# Mutating a nanobody against an archaeal anthranilate phosphoribosyltransferase

The target was an archaeal protein annotated as anthranilate phosphoribosyltransferase, possibly a single domain of it, and the binder was a 118-residue nanobody. All structures and binding changes came from computer prediction, with nothing measured at the bench.

Target sequence: MTRAYVMLNCELGAEADVAEKLRGTDGVVDVFETIGAHDMMVVLEADNFEKAREAVTWGIQRLEKVRSTATLIRKD

Starting nanobody: QVQLVESGGGLVQAGGSLRLSCAASGSTFSSLAIGWYRQAPGKQRDFLAVIFSSGSTEYADSVKGRFTISRDNAKNTAYLQMNSLKVEDTAVYYCAAPESSYSDHLYWGQGTQVTVSS

Predicted complex (target, then binder):
Amino acid sequence: MTRAYVMLNCELGAEADVAEKLRGTDGVVDVFETIGAHDMMVVLEADNFEKAREAVTWGIQRLEKVRSTATLIRKD
Amino acid sequence: QVQLVESGGGLVQAGGSLRLSCAASGSTFSSLAIGWYRQAPGKQRDFLAVIFSSGSTEYADSVKGRFTISRDNAKNTAYLQMNSLKVEDTAVYYCAAPESSYSDHLYWGQGTQVTVSS
Repeated sequence: MTRAYVMLNCELGAEADVAEKLRGTDGVVDVFETIGAHDMMVVLEADNFEKAREAVTWGIQRLEKVRSTATLIRKD
Repeated sequence: QVQLVESGGGLVQAGGSLRLSCAASGSTFSSLAIGWYRQAPGKQRDFLAVIFSSGSTEYADSVKGRFTISRDNAKNTAYLQMNSLKVEDTAVYYCAAPESSYSDHLYWGQGTQVTVSS
């Protein structure tokens, strides 16, 4: 199992809607809003590194109101 | 790094079909997921479909049943078959692939125009 921490920015006012979609997504362990350079943090788990990258790119980044992501993958 | 070139766009009547191609060079195509997006004037870029290196696919609800994504690893090309086209499908179509396995950055092709007339 691989854990990824995805900081994201979304369109102004879209935070609740984006969070709701993310919480319903397979592999997402936690979603919370943040204060600072990013609007939200998403914690996800995947079977391996490649699957974690796929989940970020094709599961999170494709969402309409997500403007940007920055991903850290937990080193084990 | 990968370079992407779309082709196959053009003018087509509503109800018609087109097949778009996304030719990749400079990278190991068979290990890449390839996605298709489109952008109509004044709109945000919309996700349409992705094909993973495994051959698994995902589609946006708006195009399920009408669009089919596929890949030919021998030709380093992904395809988007578009059937039952509607005027609402008029847009510039882009393919995309990850820059690397360590980056959130996507490489995009230059785009190909699809125009659906009534």

Residues are numbered sequentially along each chain, not by an antibody scheme. The starting nanobody sat against a target helix running through Phe49, Arg53, Glu54 and Trp58. Binder residues Ala33, Tyr37, Phe47, Val50, Phe52 and Pro98 gathered around the target's Trp58, while binder Glu58 and Gln44 reached the target's loop residues Arg62 and Glu11. The third binding loop, CDR3, met Phe49 and Arg53 and extended to a target strand at Thr69 to Thr71.

Each trial mutated the template, meaning the best design so far. Mutations always refer to the binder, and the residues they contact belong to the target.

## Trial 1: A33G, S53I and S101P

Ala33 in CDR1 packed against Trp58, Ser53 in CDR2 grazed Glu50, and Ser101 in CDR3 brushed Phe49 and Arg53. Once A33G, S53I and S101P were in the sequence, predicted affinity was higher, and this became the template.

Pro101 made a backbone hydrogen bond to Arg53, while Gly33 and Ile53 only skimmed Trp58 and Glu54, respectively. Binder Gln44 lost its bond to Glu11, and Phe47 its packing on Trp58. Proline may have steadied CDR3, but the three contributions could not be separated.

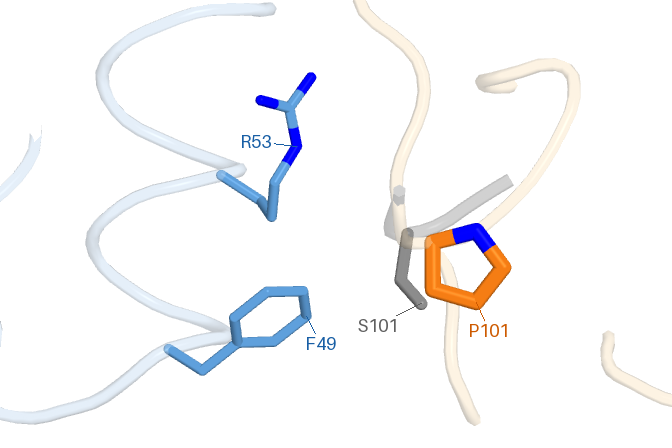
S101P beside the target's Phe49 and Arg53, with the old side chain gray, the new one orange and target residues blue. Dashes in these pictures mark polar contacts in a single prediction; the discussion ignores those that don't recur across predictions.

## Trial 2: G35A and E58Y

Gly35 in CDR1 lay at the edge of Trp58, and Glu58 in CDR2 formed a salt bridge with Arg62. Modelled binding after G35A and E58Y was weaker, so the template stayed.

The variant could not be placed reliably on the target. Tyrosine lacks the charge for a salt bridge, and alanine may have crowded Trp58; either could have been responsible.

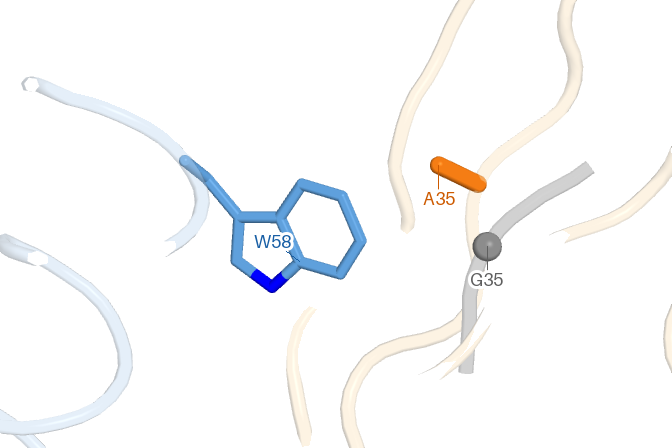
G35A with the target's Trp58.

## Trial 3: E58D

This mutation shortened Glu58, the partner of Arg62, by one carbon. Carrying E58D, the binder was predicted to bind about like the template, which was retained.

Asp58 preserved the salt bridge, suggesting that either acid could reach Arg62. Elsewhere, binder Asp104 gained packing on Thr71 and Leu106 lost its contact with Thr57.

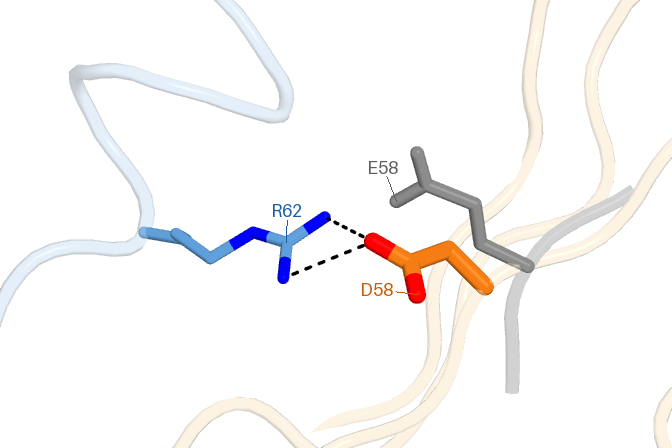
E58D with the target's Arg62.

## Trial 4: L106A

Leu106 in CDR3 rested against Thr57 and Trp58 on the target helix. When the binder carried L106A, its computed affinity fell sharply, and the mutation was dropped.

No dependable binding pose emerged. Alanine removes most of leucine's nonpolar surface, which probably either covered the helix or supported the shape of CDR3.

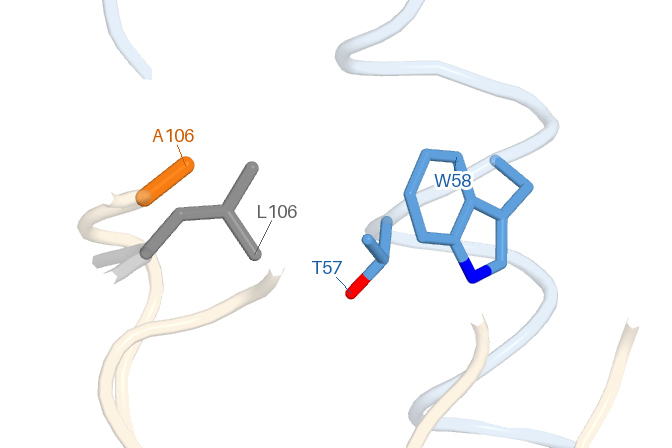
L106A with the target's Thr57 and Trp58.

## Trial 5: I53Q

Ile53 in CDR2 made only glancing contact with Glu54. In the I53Q variant, the modelled interaction was roughly preserved, and the template kept isoleucine.

Gln53 lightly touched both Glu50 and Glu54. That polar and nonpolar side chains did about equally well suggested a fairly exposed position at the rim of the interface.

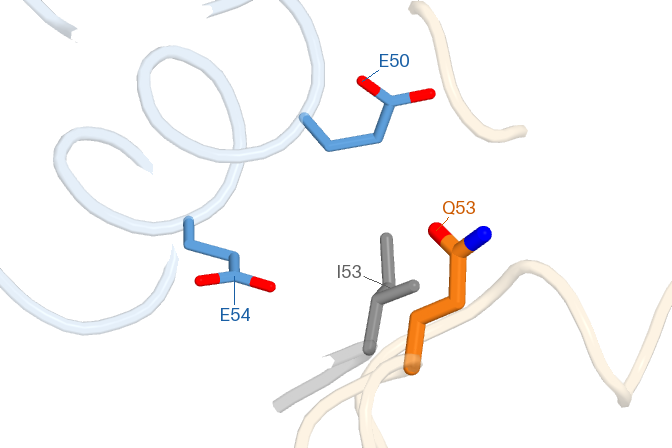
I53Q with the target's Glu50 and Glu54.

## Trial 6: Y102I and D104S

In CDR3, Tyr102 packed against Phe49. Asp104 formed a salt bridge with Arg53, hydrogen-bonded through its backbone to Gln61, and made several hydrogen bonds along Thr69, Ala70 and Thr71. In this binder, Y102I and D104S greatly reduced predicted binding and were discarded.

The variant's placement was uncertain. An aromatic contact and a charged anchor had been removed together, so neither could be blamed alone.

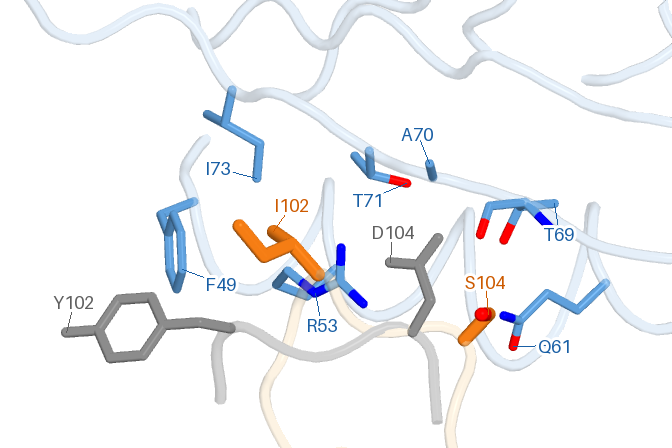
Y102I and D104S laid onto the earlier design's pose, with the target's Phe49, Arg53, Gln61, Thr69, Ala70, Thr71 and Ile73.

## Trial 7: G35Y and P101A

Gly35 sat just within reach of Trp58, and the backbone of Pro101 bonded to Arg53. With G35Y and P101A in the sequence, expected affinity was lower, and the template stood.

The binder adopted a different pose, in which Tyr35 grazed Arg53 and Ala101 had no consistent partner. A large ring in place of glycine may have displaced the helix, although losing proline could also have loosened CDR3.

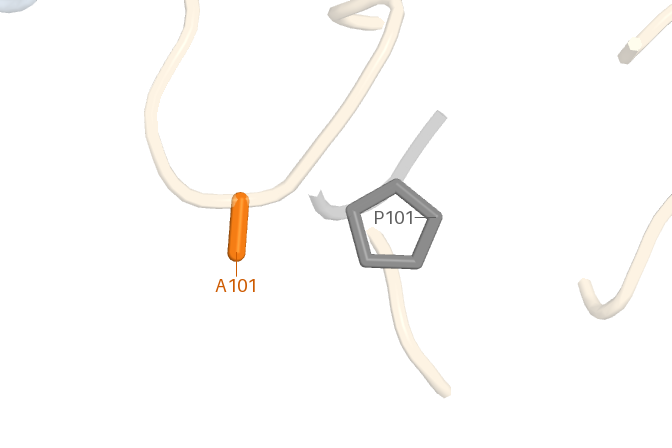
P101A with the old binder laid onto the new pose, and no target residue near enough to draw.

## Trial 8: L106Y

Here tyrosine replaced Leu106, which lay against Thr57 and Trp58. Predicted binding after L106Y was much weaker, so leucine remained.

The prediction did not settle on a trustworthy pose. With both a smaller and a larger residue faring badly, position 106 appeared to need something close to leucine's size and shape.

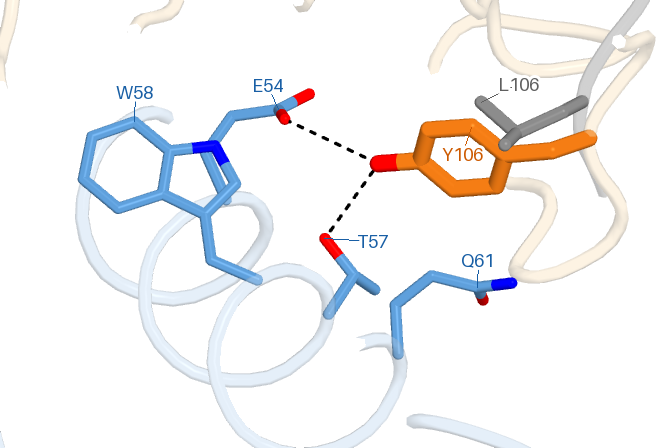
L106Y with the target's Glu54, Thr57, Trp58 and Gln61.

## Trial 9: Y102G and S103T

Tyr102 leaned on Phe49, and the backbone of neighboring Ser103 hydrogen-bonded to Arg53. Carrying Y102G and S103T, the binder was modelled to bind far worse than the template, and neither was kept.

Its position on the target was unresolved. Glycine gives up the aromatic ring and adds flexibility, while threonine's branch might strain the loop. As in trial 6, a second mutation obscured the value of Tyr102.

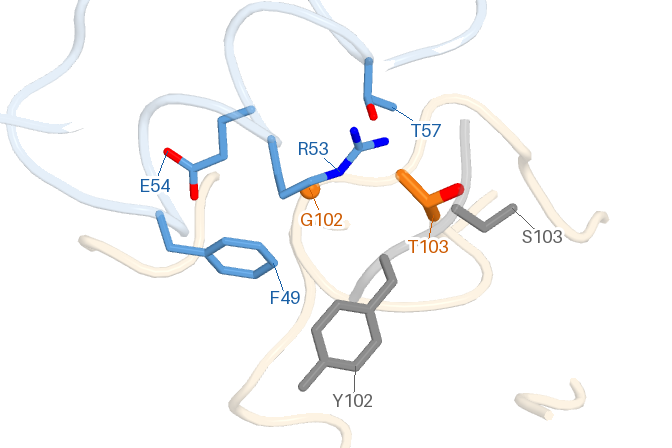
Y102G and S103T laid onto the earlier design's pose, with the target's Phe49, Arg53, Glu54 and Thr57.

## Trial 10: G33W and E58Q

Gly33 made slight contact with Trp58, and Glu58 paired with Arg62. When the binder carried G33W and E58Q, its predicted affinity dropped steeply, leaving the template unchanged.

No convincing complex was found. Tryptophan may have competed for the space occupied by the target's Trp58, and neutral glutamine could not maintain a salt bridge.

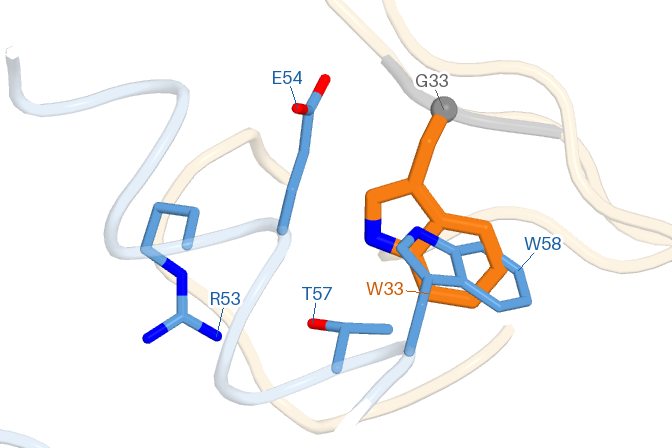
G33W laid onto the earlier design's pose, with the target's Arg53, Glu54, Thr57 and Trp58.

## Trial 11: P101I

Pro101 engaged the target only through its backbone bond to Arg53. In the P101I variant, the computed interaction was strengthened, making it the new template.

Ile101 kept that bond and added packing against Phe49 and Arg53. An aromatic ring and the hydrocarbon stem of an arginine form a nonpolar patch, which isoleucine probably covered better than proline.

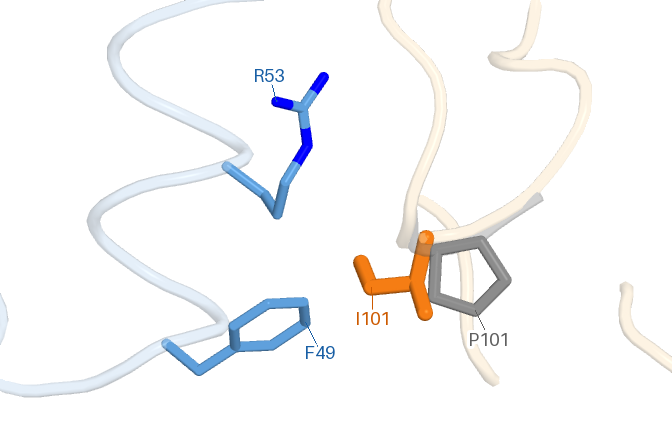
P101I with the target's Phe49 and Arg53.

## Trial 12: D104L

Asp104 linked Arg53 and Gln61 on the helix with Thr69 to Thr71 on the strand. In this binder, D104L severely reduced modelled binding and was set aside.

The pose could no longer be assigned with confidence. Leucine resembles aspartate in outline but has neither charge nor side-chain hydrogen bonding, so filling the space was apparently not enough.

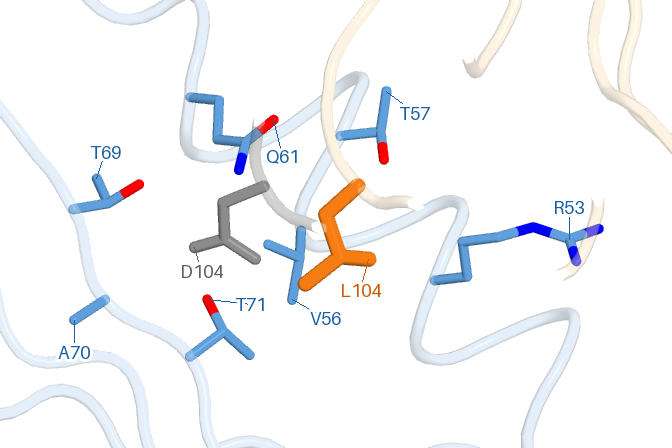
D104L with the target's Arg53, Val56, Thr57, Gln61, Thr69, Ala70 and Thr71.

## Trial 13: F52Y and E58D

In CDR2, Phe52 packed against Glu54 and Trp58, while Glu58 bridged to Arg62. Once F52Y and E58D were in place, predicted affinity was higher, and both entered the template.

Tyr52 and Asp58 kept the same partners, and binder Gln44 regained its hydrogen bond to Glu11. E58D alone had been neutral in trial 3, which pointed tentatively to tyrosine, though that was on an earlier template. The local contacts did not explain the gain.

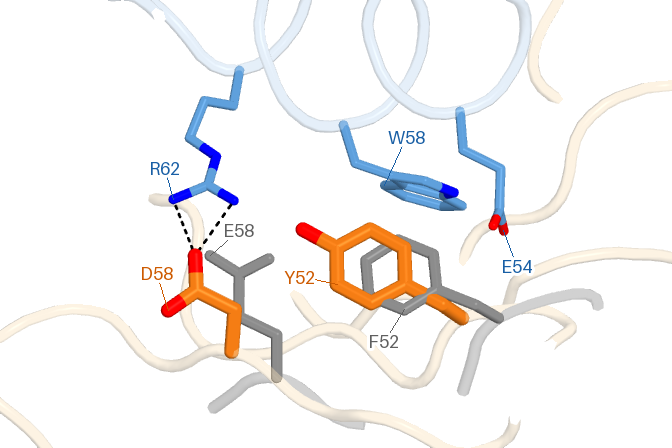
F52Y and E58D with the target's Glu54, Trp58 and Arg62.

## Trial 14: D104T

Threonine replaced Asp104, which held the salt bridge to Arg53 and the bonds to Gln61 and the strand. Computed binding after D104T was much weaker, so aspartate stayed.

Thr104 packed against Arg53 and Val56 and bonded to Gln61, but the salt bridge and strand contacts were gone. Binder Ile101 also lost Phe49, and Ser103 its bond to Arg53. New contacts from binder Ser31 to Arg53 and Leu106 to Trp58 did not compensate. A lone hydroxyl seemingly could not replace a carboxylate that organized the surrounding loop.

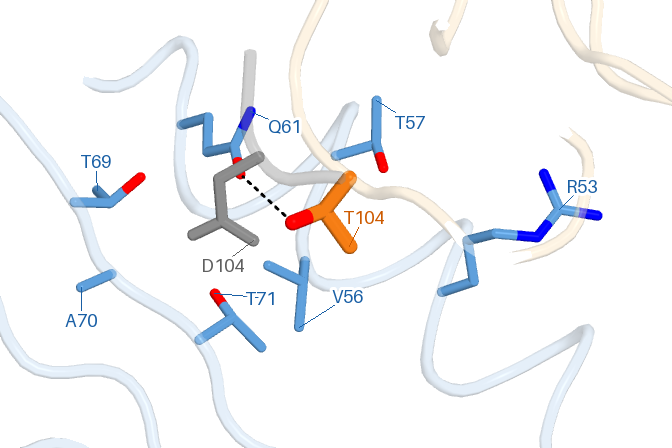
D104T with the target's Arg53, Val56, Thr57, Gln61, Thr69, Ala70 and Thr71.

## Trial 15: G35D, Y52H and I53L

Gly35 bordered Trp58, and Tyr52 packed against Glu54 and Trp58. Ile53 by now rested on Glu50 and Glu54, with a backbone bond to the latter. Carrying G35D, Y52H and I53L, the binder was expected to bind far worse than the template, which was retained.

There was no reliable pose to inspect. Burying a charge beside Trp58 or shrinking the ring at position 52 could each have been costly, but no mutation was isolated.

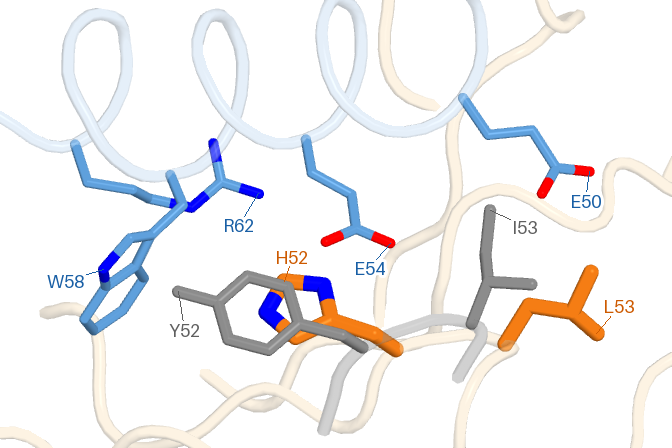
Y52H and I53L with the target's Glu50, Glu54, Trp58 and Arg62.

## Trial 16: I101P

Ile101 covered Phe49 and Arg53 and bonded to Arg53 through its backbone. When the binder carried I101P, its predicted affinity fell, and isoleucine was kept.

Proline retained only the backbone bond, and binder Gln44 lost Glu11. This mirrored trial 11 on a newer template, supporting the inference that side-chain packing gave isoleucine its advantage.

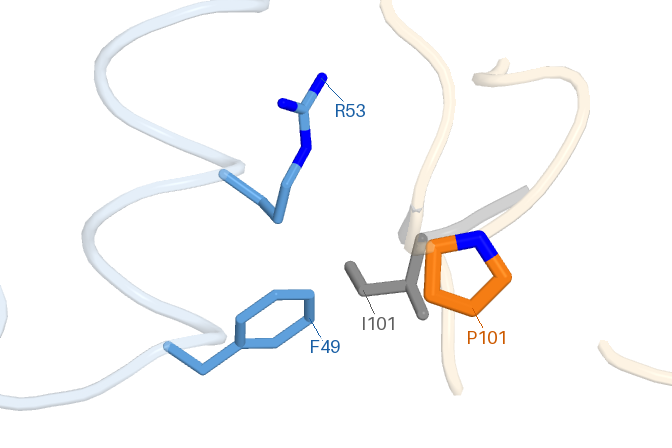
I101P with the target's Phe49 and Arg53.

## Trial 17: G35R and I53V

Gly35 lay close to Trp58, and Ile53 contacted Glu50 and Glu54. In the G35R and I53V variant, the modelled interaction was greatly weakened, and neither mutation went forward.

The complex was too uncertain to read. Since position 53 had tolerated glutamine, bulky arginine seemed the likelier cause. Every variant that replaced Gly35 had fared worse, though always with other mutations present.

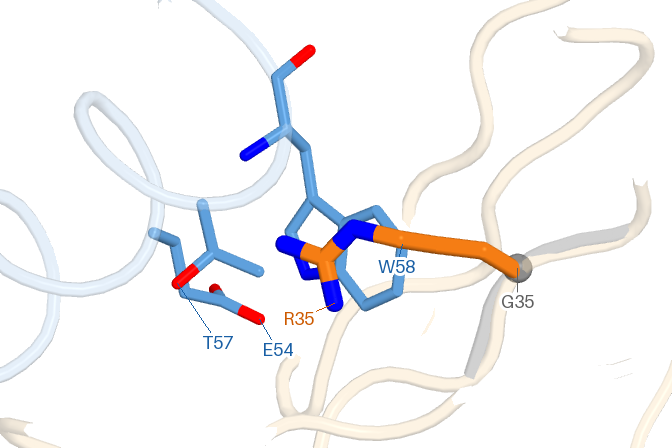
G35R laid onto the earlier design's pose, with the target's Glu54, Thr57 and Trp58.

## Trial 18: S54D

Ser54 in CDR2 had no consistent contact with the target. In this binder, S54D boosted predicted binding, and the variant became the template.

Asp54 formed a salt bridge with Lys51 on the helix. The added negative charge probably helped by recruiting a new partner without sacrificing an existing contact.

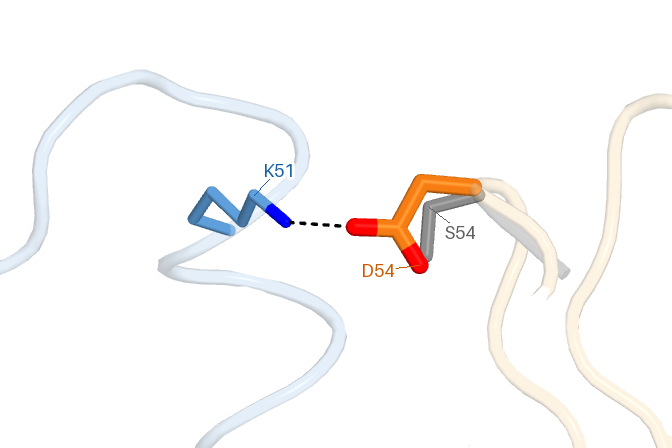
S54D with the target's Lys51.

## Trial 19: D104G

Asp104 still tied Arg53 and Gln61 to the strand at Thr69 to Thr71. Once D104G was in the sequence, predicted affinity was far lower, and the template was left as it was.

No credible pose remained. Glycine removed the side chain altogether and, like leucine and threonine, presumably could not sustain the network built around the carboxylate.

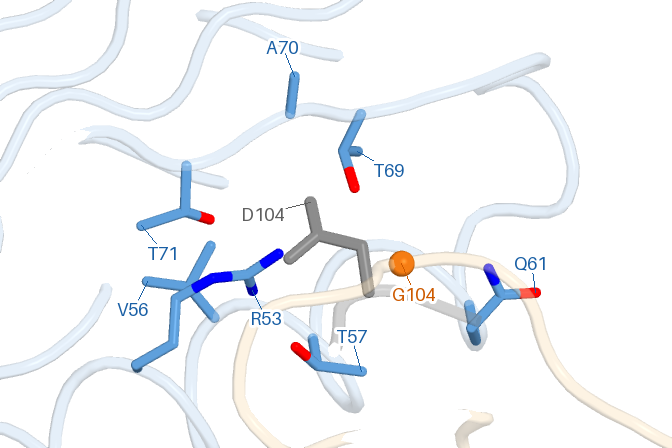
D104G with the target's Arg53, Val56, Thr57, Gln61, Thr69, Ala70 and Thr71.

## The final design and what the target favors

The best design was the template from trial 18, carrying A33G, F52Y, S53I, S54D, E58D and S101I relative to the start. Its interface was modelled with confidence, and its predicted binding was far better than the starting nanobody's.

Final sequence: QVQLVESGGGLVQAGGSLRLSCAASGSTFSSLGIGWYRQAPGKQRDFLAVIYIDGSTDYADSVKGRFTISRDNAKNTAYLQMNSLKVEDTAVYYCAAPESIYSDHLYWGQGTQVTVSS

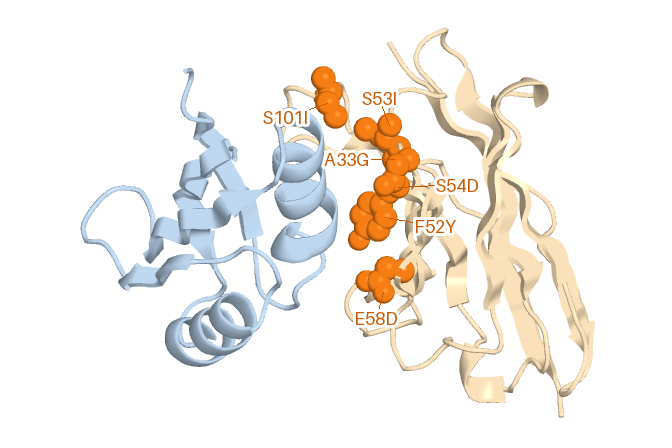
The whole final complex, with the target pale blue, the binder pale orange and side chains that differ from the start as orange spheres.

The predictions favored acidic binder residues facing the target's positive charges. The best supported was Asp104, which paired with Arg53 while bonding to the Thr69 to Thr71 strand. Asp54 added a bridge to Lys51, and either aspartate or glutamate at position 58 served Arg62.

They also favored well-fitted packing along the helix: isoleucine at 101 over Phe49 and Arg53, and an aromatic residue at 52, probably best as tyrosine, against Glu54 and Trp58. Leucine was preferred at 106, although it was not among the final design's main contacts and may partly have shaped CDR3. Tyr102 against Phe49 looked worth keeping but was never tested alone, while position 53 accepted isoleucine or glutamine.

The predictions argued most firmly against replacing Asp104 or making Leu106 much smaller or larger. Less certainly, because these changes came in combinations, they disfavored neutralizing position 58 and crowding the target's Trp58 with bulk at binder position 33 or any side chain at 35.